Substitutions in a nanobody directed at HypA

The surface covered by this nanobody (VHH) was made mostly of beta strands, with exposed hydrophobic side chains lying among charged ones. It belonged to the hydrogenase maturation factor HypA from an unclassified Spirochaetota bacterium.

Target sequence: MMRVFQPDRQFTEFTMHELSLAMSVREIVEDAAKQNGAKKVNEVNIIVGEFSSVSSDALEFAMDVAKKGSVFEEAKINIKTTKTILLCSQCNQETAMKDYIFKCGACESASVKIVSGDRMYVDSIDIEN

Starting binder sequence: QVQLVESVGGLVQPGDSLRLSCAASGPDDYIDIMAWFRQVPGKEREFVSHIVGEGYTRYADSVEGRFTISRDSAKRTVYLQMNTLAPEDTAAYYCAADSEHDVLLRSEKSYDSWGQGTLVTVSS

Co-folded model of the target and the binder:
């Protein structure tokens, strides 16, 4: 079993239907498998940011549909939710967002921006050559 | 219960480079935040660097421009490339990963998974 790094393909947090997202994931996985000479994909690892507007449960169901007839039909679909991380311009600290409050967790400044956890992406696939 | 194992450190001369690695194992397939800390004997652990998500990186002021953190998600491994080493970089280096964390990512309290540490000595 060989794990390969999946190139960064971004899905914005715009209101996409989860089945449409799953079909986009299918395209990414099939392309990565082809580029790596895979005969079979055993696992697909998907990351869903807390602030991505993607339902992990709905995506899981949609992936079961989207994988039919593909190189990854029998693959385990792993979906992990990650926390949203804020960078504060006042104190230069990174903090995890709590309760969807856009404030720095260290100094309580509202001068924050999201630096992670606002997207969905394919992290990696496990293949057989 | 992620387990972290750092590579062997070393004894180097000022100006040398050294690359540390830290491999993660255990039931969690993805670790969103990985970090390096260091500790000089008699002092508290201090933040060195972290890498978050797809590659957002930050560094302590004392190492910025000399050290580079990177990650290989397929190998579940984080690296610290240390260039232009100086005697003040002598310390035990620890890798850390989040699983349950406090609000503050540069605080050691935000990390509950730790390596055993590896000694880097830069001779004078």

Residues are numbered sequentially along each chain, without an antibody numbering scheme. All structures and effects on binding were computational judgments about a predicted interface, and none was measured.

In the starting model, the binder's CDR1 lay over target Ile47, Lys80 and Thr82. CDR2 reached target Ile85, Glu94 and Tyr121, while CDR3 paired its backbone with the target strand running from Glu94 to Ala96. Each variant was built on and compared with the best design so far, called the template.

Variant 1. Tyr30Asn with Leu105Ile likely disfavored complex formation, and by a wide margin. In the template, binder Tyr30 rested against target Ile47, Lys80, Thr82 and Asp123 and hydrogen-bonded to Tyr121, while binder Leu105 lay against target Ile85 and the Glu94 to Ala96 strand. The variant could not be placed reliably, so its contacts were unknown. Losing the aromatic ring, moving the leucine's branch point, or both may have spoiled the fit. The template was kept.

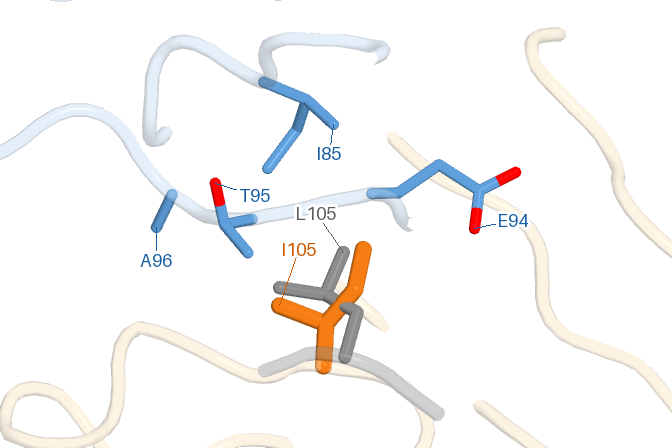
Leu105Ile is shown with the old side chain in gray, the new one in orange, and target Ile85, Glu94, Thr95 and Ala96 in blue. Each close-up shows one of several predicted models, with close polar atoms joined by dashes; the text goes by what most predictions agree on, which may be fewer bonds.

Variant 2. For the Asp29Phe variant, the predicted affinity improved. The CDR1 aspartate had sat near target Glu43, an unfavorable pairing of negative charges. Phenylalanine instead settled against target Asn45, Ile47, Asn78, Lys80 and Asp123, although binder Arg58 lost its hydrogen bond to target Asn92. The ring probably helped both by removing the repulsion and by covering the isoleucine and the nonpolar parts of its neighbors. This variant became the template.

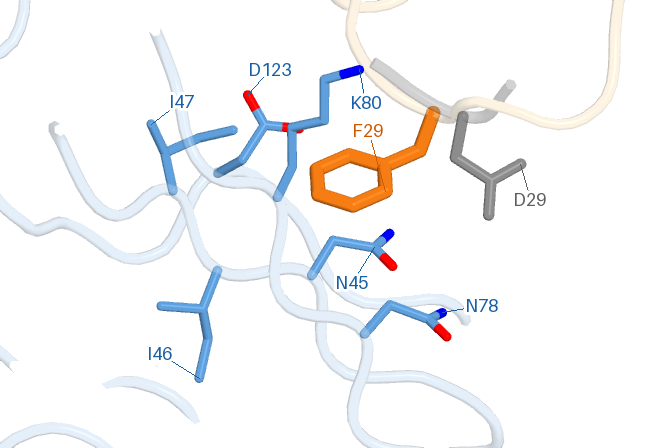
Asp29Phe is shown with target Asn45, Ile47, Asn78, Lys80 and Asp123.

Variant 3. For this binder, Gly53Tyr with Tyr56Ile was predicted to hinder binding severely. In CDR2, Gly53 had only grazed target Ser116, whereas Tyr56 had hydrogen-bonded to target Glu94 and leaned on it and on Val115. No dependable arrangement emerged for the variant. Isoleucine cannot supply that hydrogen bond, and a tyrosine may not fit where glycine sat, but these effects could not be separated. Neither substitution was retained.

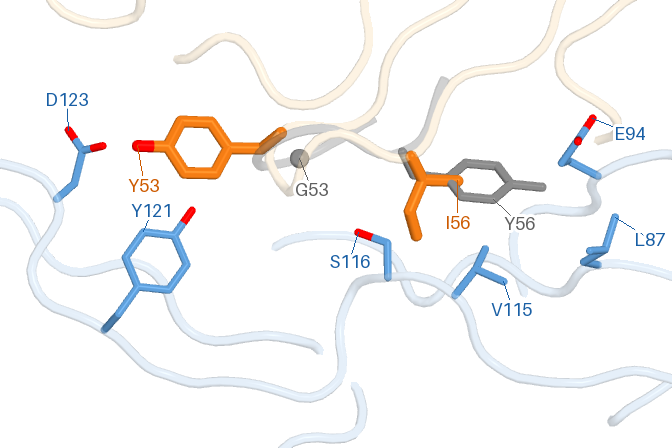
Tyr56Ile and Gly53Tyr are overlaid on the template's pose, near target Leu87, Glu94, Val115, Ser116 and Tyr121.

Variant 4. The Ile33Val variant was modelled to engage the target less strongly than the template did. Ile33 in CDR1 had made only glancing contact with target Ile85, and the shorter valine made no consistent contact. So small a difference hardly explained the result, although the isoleucine may also have supported the surrounding loops. Ile33 stayed.

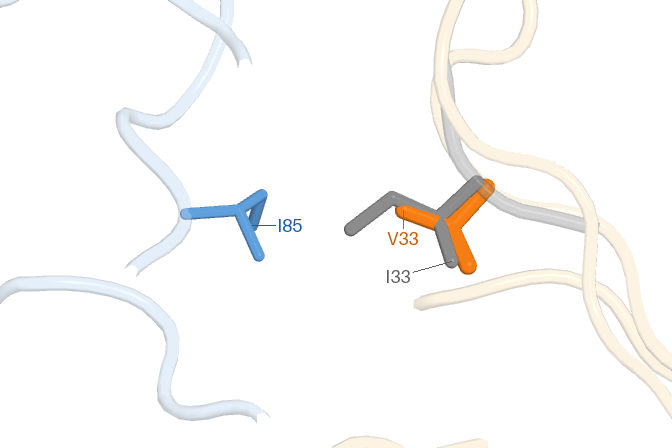
Ile33Val is shown beside target Ile85.

Variant 5. Asp32Gln with Val103Gly likely favored complex formation. In CDR1, Asp32 had simply rested on target Thr82. The longer, neutral glutamine kept that contact, lay against target Lys83, and hydrogen-bonded to the Lys83 backbone and to Ser116. In CDR3, glycine gave up the valine's packing against target Thr95 and Lys98 but preserved the backbone hydrogen bond with Ala96. Binder His50 also gained a hydrogen bond to target Glu94, and binder Asp102 met target Lys98. The glutamine's reach offered a plausible explanation, though neither substitution was tested alone. Both entered the template, joining Phe29.

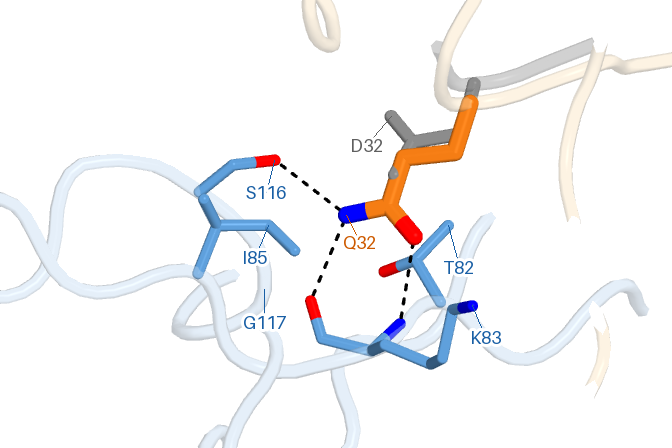
Asp32Gln is shown with target Thr82, Lys83, Ile85 and Ser116.

Variant 6. With Leu104Ile, the computed affinity held steady. Either isomer at this CDR3 position lay against target Gly105 and Ala106, suggesting that this loop was indifferent to where the side chain branched. New contacts of binder Tyr56 with target Leu87 and binder Arg106 with target Gln93 brought no clear benefit, and the template was unchanged.

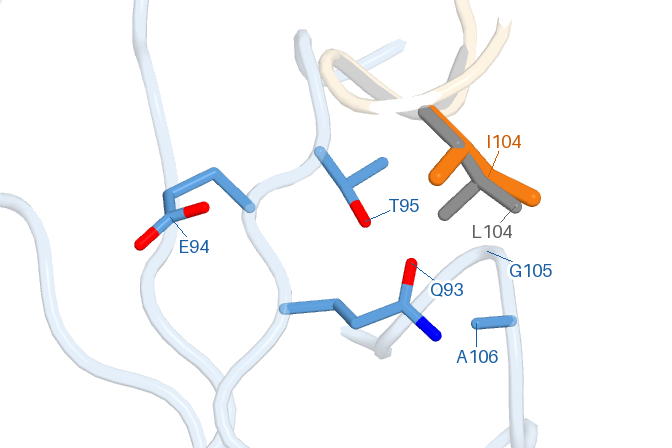
Leu104Ile is shown with target Thr95, Gly105 and Ala106.

Variant 7. Gly55Asp with Leu104Ile was predicted to be binding-neutral. Position 55 in CDR2 had no lasting contact with the target as either residue, and Ile104 again met target Gly105 and Ala106. Binder Glu54 lost its hydrogen bond and packing with target Tyr121, while binder Arg106 traded a hydrogen bond to the target's Asn92 backbone for contact with Gln93. Those lost interactions therefore seemed dispensable here. The variant was not adopted.

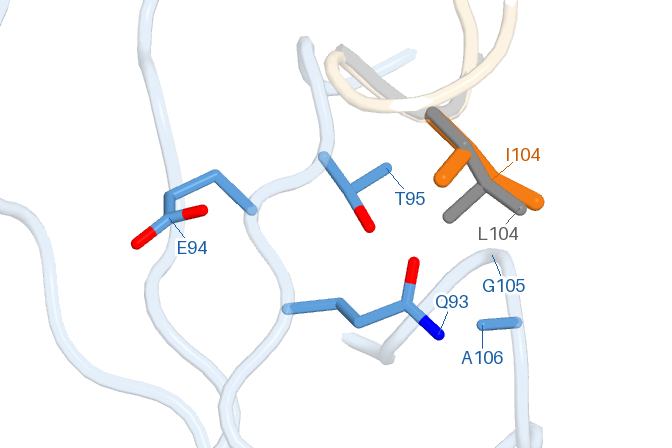
Leu104Ile is shown in this variant near target Gln93, Glu94, Thr95, Gly105 and Ala106.

Variant 8. The variant carrying Glu54Trp and Leu105Ile was expected to engage the target far less strongly than the template. Tryptophan in CDR2 still touched target Tyr121 but lacked the glutamate's hydrogen bond. Ile105 kept its backbone bond and packing with target Glu94, yet lost the leucine's contacts with Ile85, Thr95 and Ala96. Binder Val52 also left target Ile85, and binder His50 lost its hydrogen bond to target Glu94. Because variant 7 had shed the Tyr121 bond without penalty, poorer packing at position 105 was a reasonable suspect, though the bulky tryptophan could have contributed. Both were discarded.

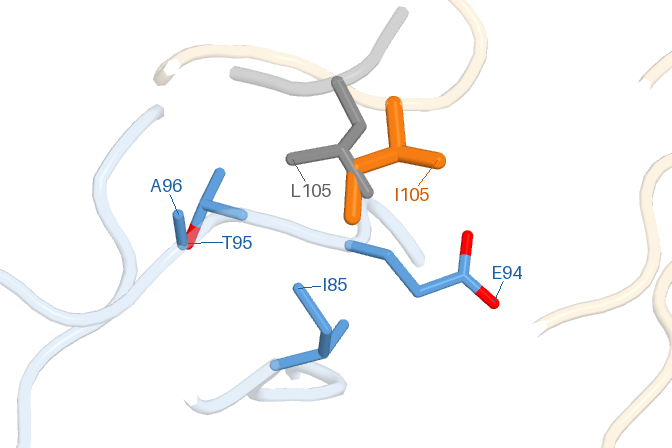
Leu105Ile is shown against target Ile85, Glu94, Thr95 and Ala96.

Variant 9. Arg106Tyr likely disfavored complex formation. The CDR3 arginine had formed a salt bridge with target Glu94 and a hydrogen bond to the Asn92 backbone. Tyrosine replaced these with packing against target Gln93. A neutral ring apparently could not make up for a positive charge beside the glutamate, so Arg106 remained.

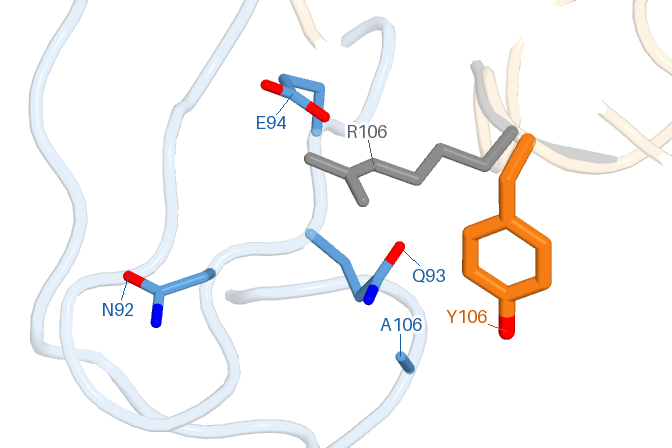
Arg106Tyr is shown with target Asn92, Gln93 and Glu94.

Variant 10. For the Val52Ile variant, the predicted affinity stayed about level. The larger CDR2 side chain kept its contact with target Ile85 and extended to Glu94, and binder Tyr56 reached target Leu87. Meanwhile, binder Leu105 lost its packing against target Thr95 and Ala96. Gains and losses may have cancelled, and the template kept valine.

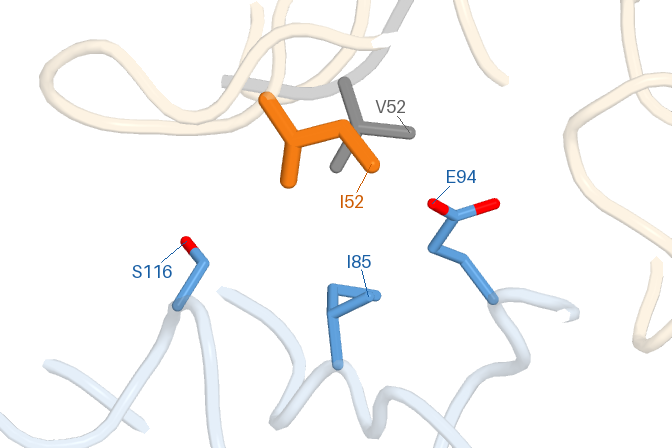
Val52Ile is shown with target Ile85, Glu94 and Ser116.

Variant 11. Ile33Ala with Arg58Trp hindered binding in the prediction. Alanine lost the isoleucine's faint contacts with target Lys83 and Ile85. In CDR2, Arg58 had lain against target Leu87 and Glu94 and formed a salt bridge with the latter, whereas tryptophan touched only Asn92. Binder Gln32 and Asp102 also lost packing against target Lys83 and Lys98, respectively, and binder Gly103 lost its backbone bond to target Ala96. Either substitution could have been responsible, given the earlier costs of shortening Ile33 and of removing an arginine near target Glu94. Neither was kept.

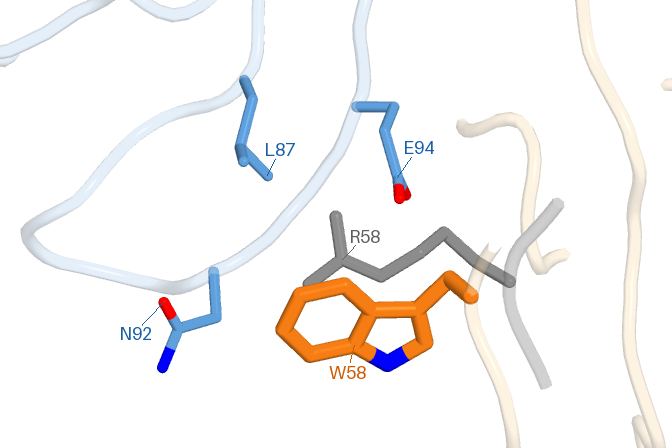
Arg58Trp is shown with target Leu87, Asn92 and Glu94.

Variant 12. With Phe29Thr and Gly103Ser, the binder was modelled to engage the target less strongly than the template did. Threonine made no stable contact with the patch around target Ile47 that phenylalanine had covered. Serine preserved the backbone bond to target Ala96, but binder His50 lost its hydrogen bond to target Glu94 and binder Asp102 left target Lys98. Loss of the ring was the simpler explanation and agreed with variant 2, although serine may have played a part. The template stood.

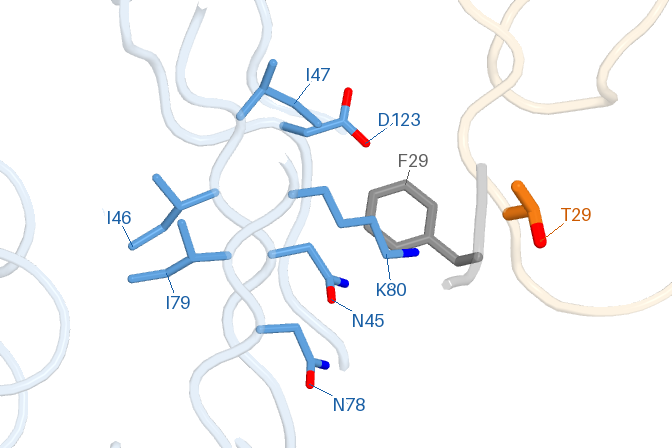
Phe29Thr is shown with target Asn45, Ile47, Asn78, Lys80 and Asp123.

Variant 13. Phe29Asp with Gln32Asp, both returns to starting residues, likely disfavored complex formation. Asp29 gave up the ring's packing and formed a salt bridge with target Lys80, but binder Asp28 lost its own bridge to that lysine. Asp32 touched only target Thr82, without the glutamine's bonds to Lys83 and Ser116. Binder Tyr30 gained contact with target Asp123, while binder His50 lost its bond to target Glu94 and binder Val52 left target Ile85. Merely exchanging the lysine's partner seemed to offer little against these losses, and Phe29 and Gln32 were retained.

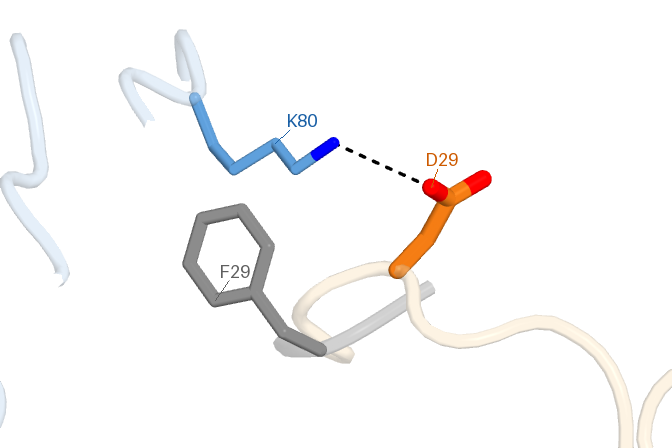
Phe29Asp is shown beside target Lys80, with the template overlaid on the variant's pose.

Variant 14. For Asp102Ile with Arg106Ser, the computed affinity declined sharply. In the template's CDR3, Asp102 had touched target Lys98, and Arg106 had bonded to target Glu94 and the Asn92 backbone. The variant sat differently on the target, with Ile102 just brushing target Ile28 and Met120, and Ser106 skimming target Asp123. The charged residues may have helped hold the loop in place, but their separate roles were unresolved. The variant was set aside.

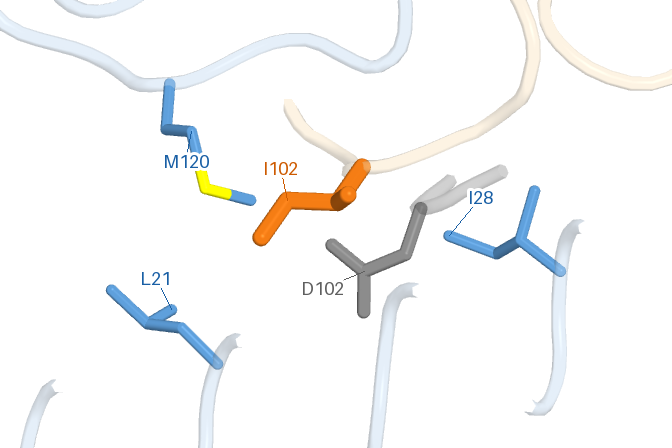
Asp102Ile is shown near target Leu21, Ile28 and Met120, with the template overlaid on the variant's pose.

Variant 15. For this binder, Asp28Tyr with Val52Met was predicted to hinder binding. Position 28 in CDR1 exchanged its salt bridge with target Lys80 for packing against Asn45 and a hydrogen bond to Asp123. Methionine kept the valine's contact with target Ile85 and added Ser116. Binder Tyr30 also reached target Asp123, and binder Glu54 bonded to target Ser116. However, binder Phe29 lost contact with target Asn45, Ile47 and Asn78, suggesting that the new tyrosine competed with its neighbor for the same surface. Neither substitution was carried forward.

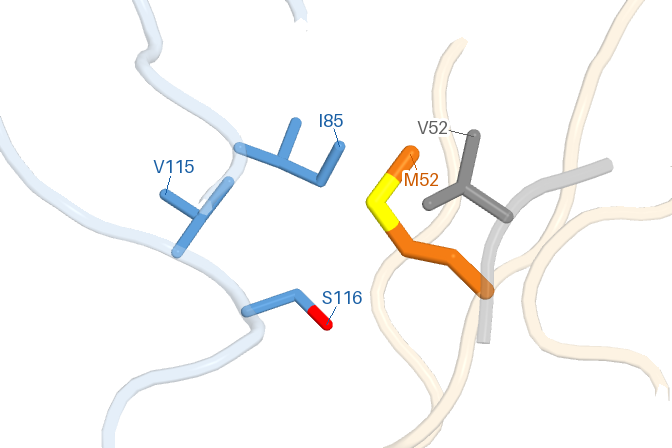
Val52Met is shown with target Ile85, Val115 and Ser116.

Variant 16. The Ser99Thr variant was expected to engage the target about as strongly as the template. The backbone of Ser99 in CDR3 had hydrogen-bonded to target Lys83, whereas threonine had no persistent contact. That bond apparently contributed little, and the template was left as it was.

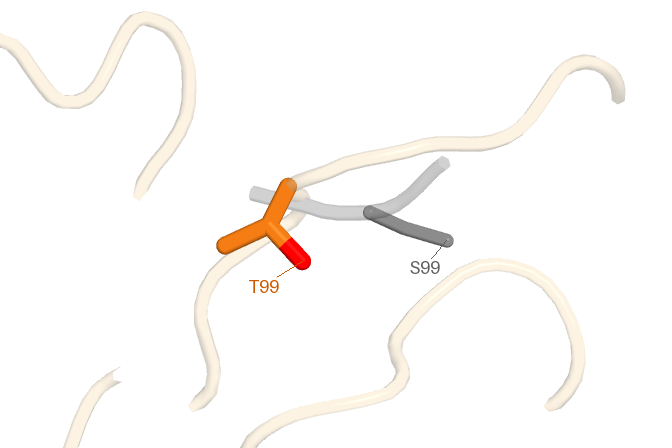
Ser99Thr is shown with the template overlaid on the variant's pose and no target residue near enough to draw.

Variant 17. Glu54Leu with Gly103His likely disfavored complex formation to a large degree. Binder Glu54 had touched and hydrogen-bonded to target Tyr121, and binder Gly103 had paired with the backbone of target Ala96. The variant's placement was too uncertain to reveal new contacts. Leucine may have suited the polar surroundings poorly, or histidine may have crowded the backbone pairing, but neither idea was tested alone. Both substitutions were dropped.

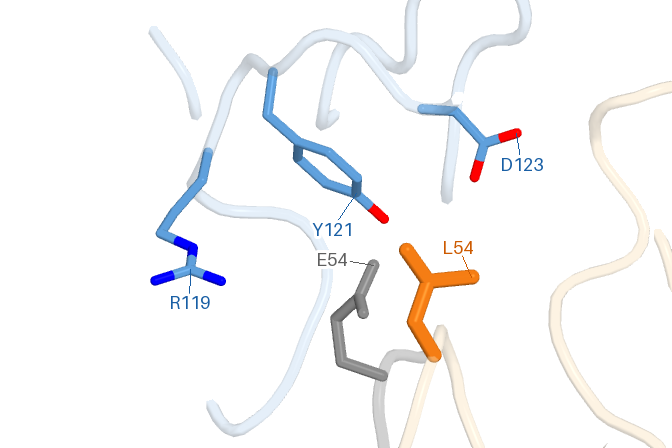
Glu54Leu is overlaid on the template's pose, near target Arg119, Tyr121 and Asp123.

The best design overall was variant 5, carrying Asp29Phe, Asp32Gln and Val103Gly. Its predicted binding was far better than that of the starting nanobody, and its interface was modelled with confidence.

Final binder sequence: QVQLVESVGGLVQPGDSLRLSCAASGPDFYIQIMAWFRQVPGKEREFVSHIVGEGYTRYADSVEGRFTISRDSAKRTVYLQMNTLAPEDTAAYYCAADSEHDGLLRSEKSYDSWGQGTLVTVSS

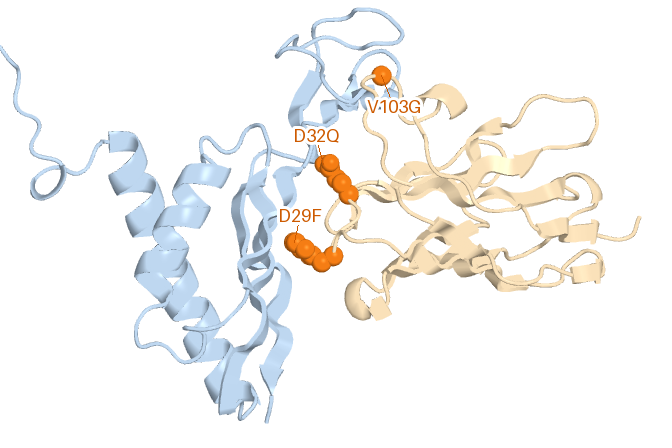
The final complex is shown with the target in pale blue, the binder in pale orange, and Asp29Phe, Asp32Gln and Val103Gly as orange spheres.

Taken together, the predictions favored a CDR1 that covered the target's Ile47 and Lys80 patch with aromatic side chains. Binder Phe29 was the only substitution shown to help on its own, and it sat between Tyr30 and an Asp28 that paired with target Lys80. The predictions also favored keeping the full isoleucine at binder position 33. A glutamine at 32, long enough to bond with target Lys83 and Ser116, was favored jointly with glycine at 103.

Around target Glu94, the preferred binder supplied positive charge from Arg58 and Arg106 and hydrogen bonds from His50 and Tyr56, with the most direct evidence for Arg106. Binder Val52 and Leu105 covered target Ile85 with aliphatic side chains, while the backbones of binder positions 103 and 105 paired with the target strand. Isoleucine at binder position 52 or 104, aspartate at 55 and threonine at 99 were tolerated without gain.

The predictions argued against small polar or acidic residues at binder position 29, shortening Ile33, and removing the arginines near target Glu94. Isoleucine at 105, loss of the tyrosine at 30 or 56, hydrophobic replacements at 54 or 102, and large rings at 28, 53 or 103 also warranted caution, although each was seen only alongside another substitution.